Reshaping a minibinder for a FERM domain protein

The target was FERM domain-containing protein 4B-like, from Euteleostomi, possibly a single domain of it: MTEGRLCQVQLLEDRKLELLVQQRLLSYELLDLVSSHFNLKEKEFFGIAFCDDNGQRKWLQMDRRVLEHDFSKKSGPIALNFLVRFYLESITQLKDITTVELFFLNAKSAVYNGIIEVESENVFKLAANALQEAKGDYTR

The starting design was a 76-residue minibinder: SERERLKSLGLNVFGAALAGLDITPRQFLSVSEDYLDRLGRELDASFARARTAEEVIQVGVEFAQRFADYYRRENQ

The site was largely helical. The binder's first two helices covered a hydrophobic patch around target I91, V100, F103 and F104. Its third helix ran past target S90 and K95, and its fourth followed the target from V123 to Y138. Every structure and binding outcome here was computed, not measured. A script chose the mutations, applying them to the best design so far, the working design.

In the R26L variant, the binder's predicted hold on the target was essentially unchanged. This helix 2 arginine had only grazed target I97, whereas leucine settled against it. The hydrophobic pairing brought no clear benefit, and the starting sequence remained the working design.

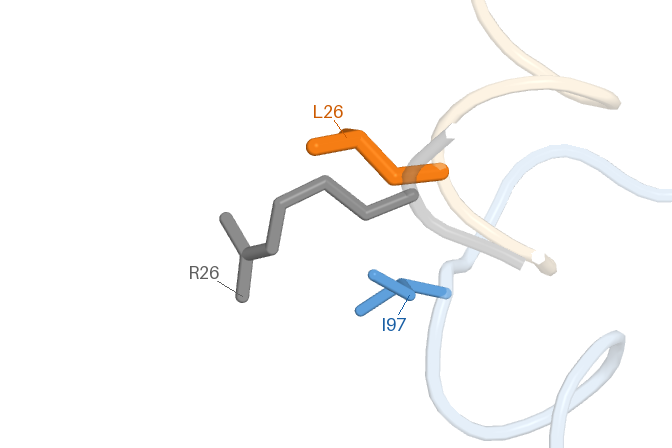
R26L beside target I97, with the old side chain in gray, the new one in orange and the target in blue. Throughout, dashed lines are the polar contacts of just the one model drawn; the text counts only contacts that most of the models share.

L11V+G40T made predicted binding far weaker, and was discarded. In helix 1, binder L11 had rested on target L88, while binder G40 in helix 3 brushed target I91 and T92. The candidate could not be placed reliably on the target. Valine's shorter reach or threonine's added bulk might have been responsible, but neither was tried alone.

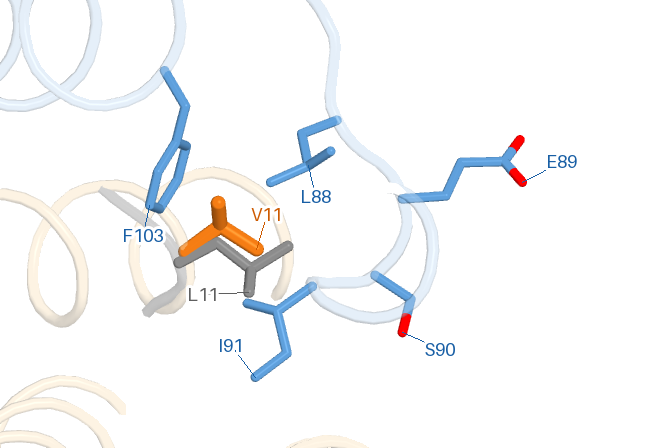
L11V laid onto the earlier design's pose, near target L88, I91 and F103.

As for G15L+F63H, the binder was predicted to bind better. Glycine, having no side chain, had scarcely reached target F103, F104 and A107 from helix 1. Leucine nestled against all of them, plausibly filling a hydrophobic gap. Binder position 63, in helix 4, made no consistent target contact before or after. Both mutations entered the working design.

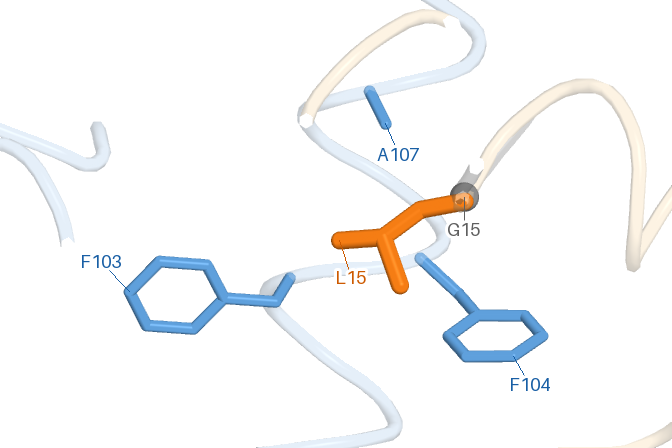
G15L with target F103, F104 and A107.

In the L15V variant, the modelled hold was far weaker. Valine still touched target F104 and A107 and picked up I91, but lost F103. Being shorter and branched close to the backbone, it probably filled the space less well, and it is also less suited to a helix. Leucine stayed.

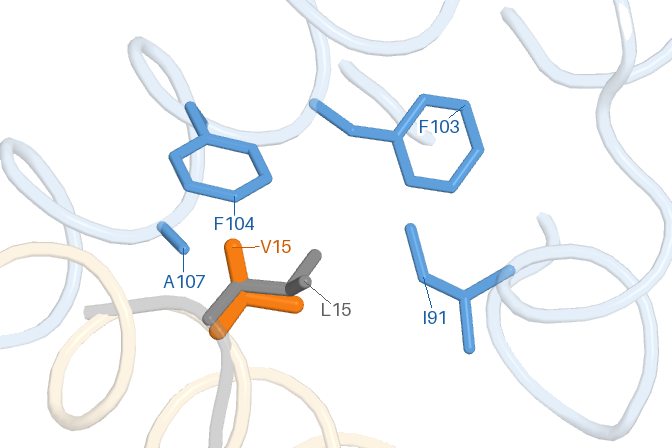
L15V among target I91, F103, F104 and A107.

L15G made computed binding far weaker. Glycine lost target F103 and only skimmed F104 and A107. Because this reversal left binder H63 in place, it isolated the value of the leucine, which was kept. Both smaller residues had missed target F103, suggesting that reaching this ring mattered.

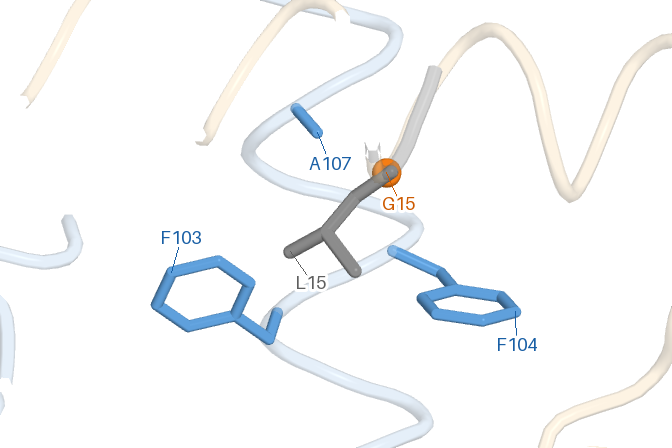
L15G facing target F103, F104 and A107.

As for L18F+A19W, the binder ended up with about the same predicted affinity. In helix 1, phenylalanine met target F104 just as leucine had. Tryptophan kept alanine's contact with target K108, spread onto F104 and L105, and hydrogen-bonded to the F104 backbone. Losses elsewhere, including binder L15's contact with target A107, may have offset these gains. Neither mutation was kept.

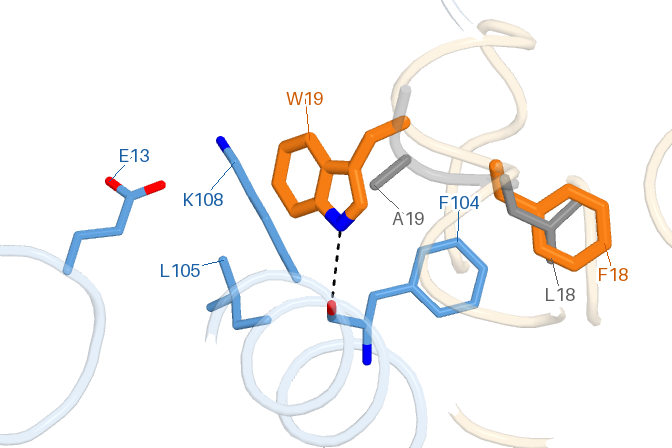
L18F+A19W near target F104, L105 and K108.

In the N12L+R72W variant, the expected hold was about the same, so the working design stood. Leucine in helix 1 lay against target A107, as asparagine had. In helix 4, tryptophan gave up arginine's hydrogen bond and packing with target Y138. That link seemed dispensable, unless the leucine made up for it.

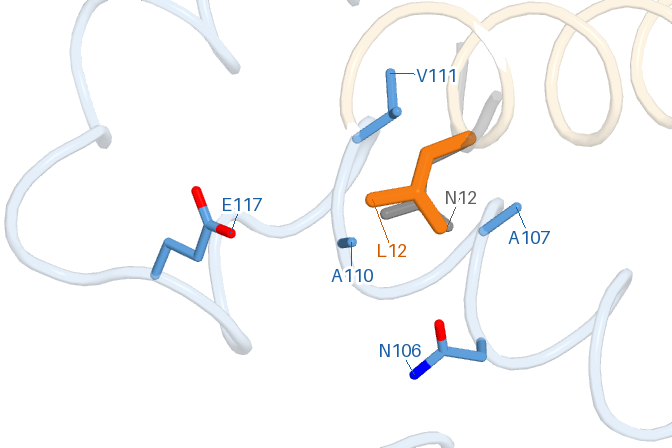
N12L with target N106, A107, A110 and V111.

L21Q made little difference to predicted binding and was not adopted. The helix 1 leucine had leaned on target Y138, while the more polar glutamine found no lasting partner. Binder A68 and R72 also lost contacts with that tyrosine, suggesting that these interactions contributed little.

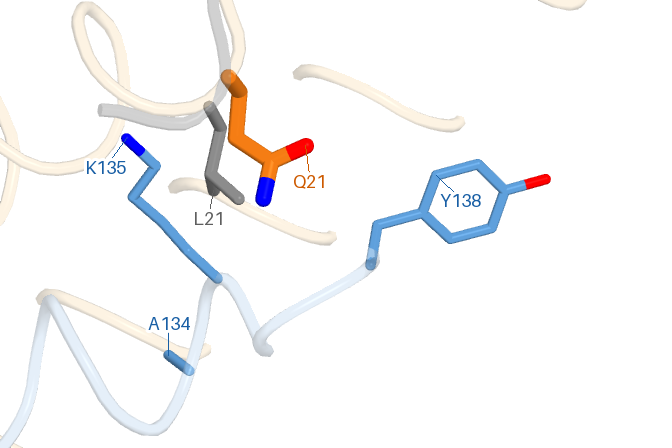
L21Q near target A134, K135 and Y138.

As for P25M+L29I, the binder was predicted to bind far worse, with no dependable placement on the target. In helix 2, binder P25 had fitted against target V100, E101 and F104, and binder L29 against target I97 and V100. Both replacements were hydrophobic, so shape or the loss of proline's rigidity was a likelier problem than polarity. The two effects could not be separated, and both mutations were dropped.

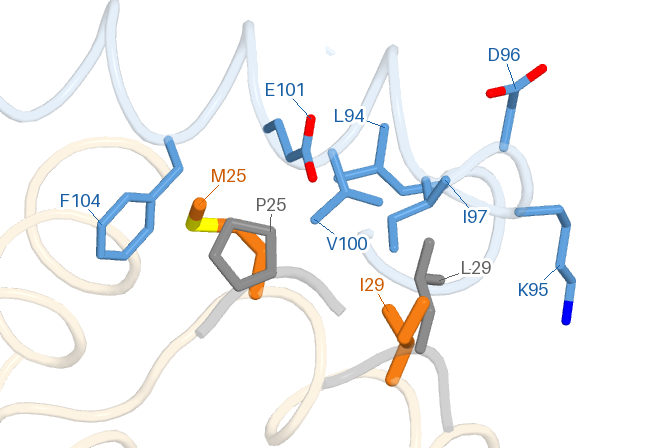
P25M+L29I with target I97, V100, E101 and F104.

In the A16K variant, the computed hold was far weaker. This helix 1 alanine had sat against target A107 and V111, and with lysine no trustworthy complex emerged. A long, charged side chain probably could not fit against that close, nonpolar surface. Alanine was retained.

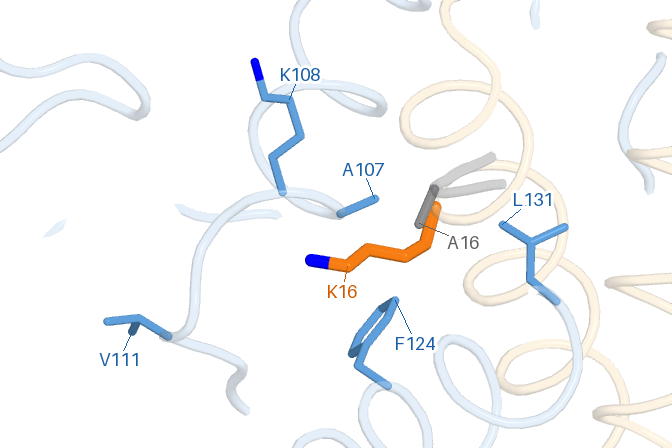
A16K near target A107, K108 and V111.

S8N made predicted binding stronger and joined the working design. Serine and asparagine both touched target Y87 from helix 1, and no contacts changed elsewhere. The larger amide may have covered the ring better, but the contacts themselves did not explain the gain.

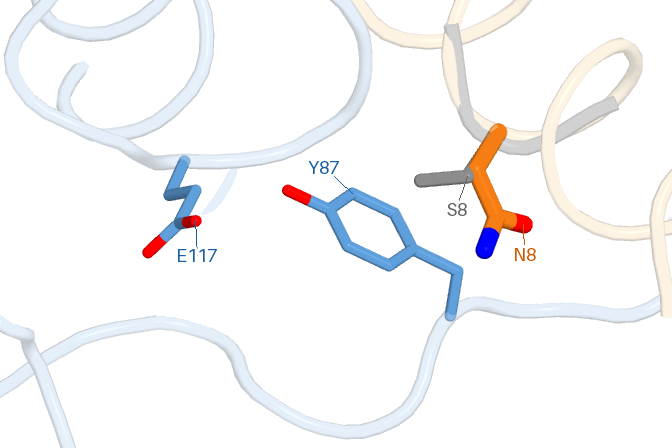
S8N with target Y87 and E117.

As for K7E+L36Y, the binder ended up with better predicted binding. In helix 3, leucine had made only glancing contact with target T92. Tyrosine lay against target T92 and K95 and hydrogen-bonded to the L94 backbone, a good match for a ring with a polar tip. In helix 1, glutamate lost lysine's packing and backbone hydrogen bond with target E89. Tyrosine offered the more visible explanation, but no candidate isolated it, and both mutations were carried forward.

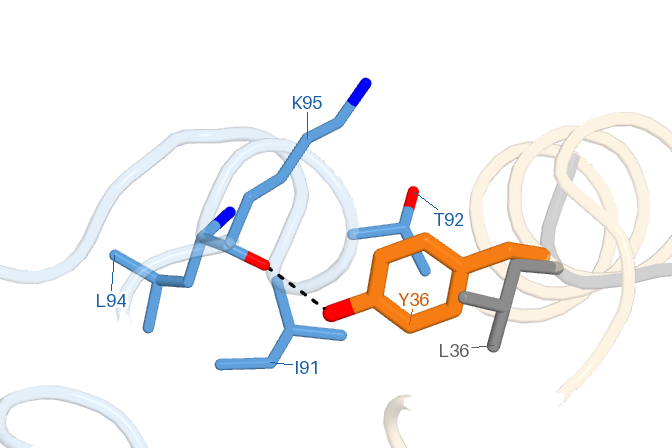
L36Y beside target I91, T92, L94 and K95.

In the D22G variant, the modelled hold was about the same. Neither residue at this binder loop position engaged the target consistently, which may explain why removing the charge mattered little. The working design kept aspartate.

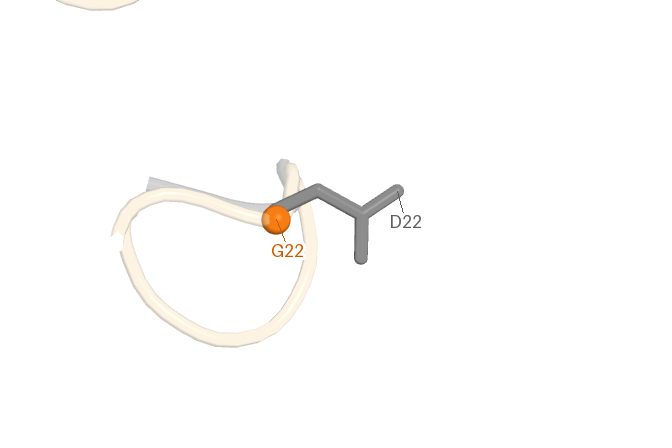
D22G, with no target residue close enough to be drawn.

L11I+Q58D left predicted binding much as it was, and was set aside. Binder L11 by now rested on target I91, and isoleucine kept that contact while adding target Y87. Binder position 58, in helix 4, had no regular partner either way. The salt bridge from binder E33 to target K95 disappeared without an evident net cost.

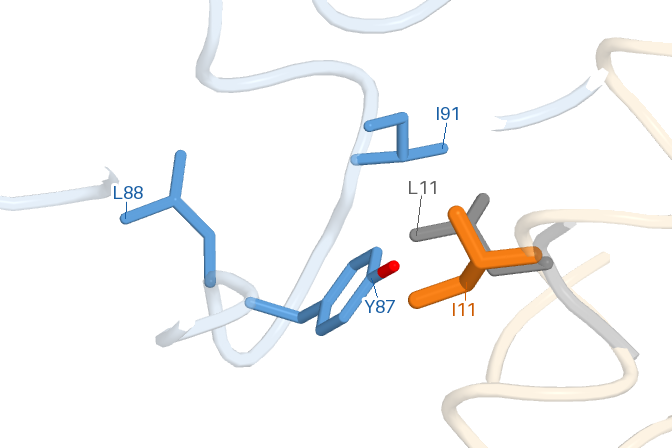
L11I with target Y87, L88 and I91.

As for F28I+R72M, the binder was expected to bind worse, and neither mutation was kept. Isoleucine in helix 2 still met target F104, though without phenylalanine's broad ring, while methionine lost arginine's contact with target Y138. Binder E33 and L39 also let go of target K95 and T92, respectively. Since an earlier candidate had tolerated losing binder R72, F28I was the likelier cause, though it was not tried alone.

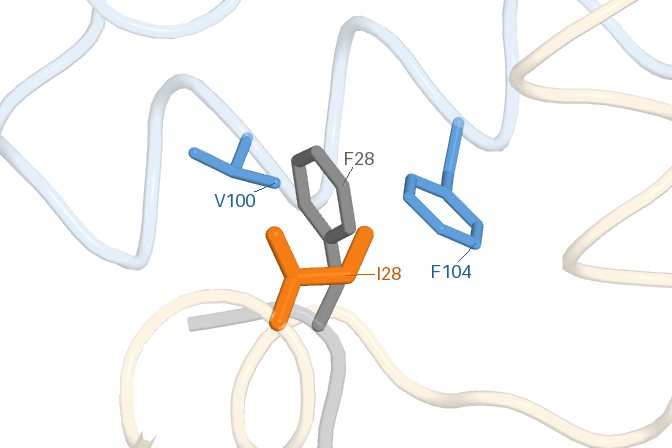
F28I near target V100 and F104.

In the N12K+Q65S variant, the predicted hold was far weaker, and the working design stood. Binder N12 had touched target Y87 and A107, hydrogen-bonding to the tyrosine. Lysine instead reached target F124 and formed salt bridges with E117 and E119. In helix 4, serine lost glutamine's contact with target Y138, and elsewhere contacts with target T92 and K95 fell away. The lysine may have pulled the binder out of its better fit, although the paired change left this uncertain.

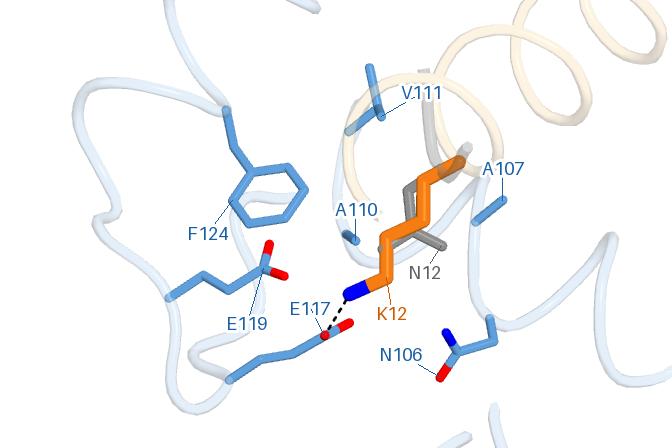
N12K among target A107, E117, E119 and F124.

The best design overall carried K7E+S8N+G15L+L36Y+F63H. It was predicted to bind far better than the start, with a confidently modelled interface.

Its sequence was: SERERLENLGLNVFLAALAGLDITPRQFLSVSEDYYDRLGRELDASFARARTAEEVIQVGVEHAQRFADYYRRENQ

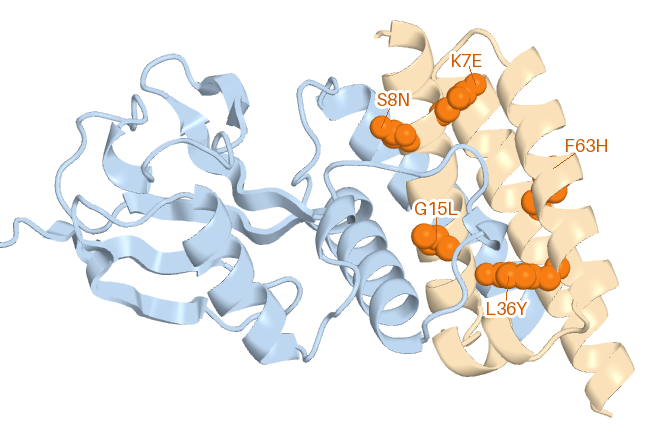
The final complex, with the target in pale blue, the binder in pale orange and the side chains that differ from the start as orange spheres.

The predictions favored, most clearly, a close fit to the hydrophobic patch around target F103 and F104. That meant leucine at binder position 15, where valine and glycine fell far short, and a small alanine beside it at 16. They also favored keeping binder P25, F28 and L29 against target I97, V100 and F104, though those positions were only changed in pairs of mutations. Around this core, they preferred asparagine to serine at binder position 8, against target Y87. With less certainty, they favored an uncharged residue at binder position 12 and a tyrosine at 36 reaching the target's L94 backbone.

The changes to avoid, on these predictions, were shrinking or reshaping the central hydrophobic side chains and placing lysine opposite target A107. Extra aromatic bulk at binder positions 18 and 19 brought no predicted gain, and several contacts with target Y138 appeared expendable. New salt bridges did not make up for a disturbed fit.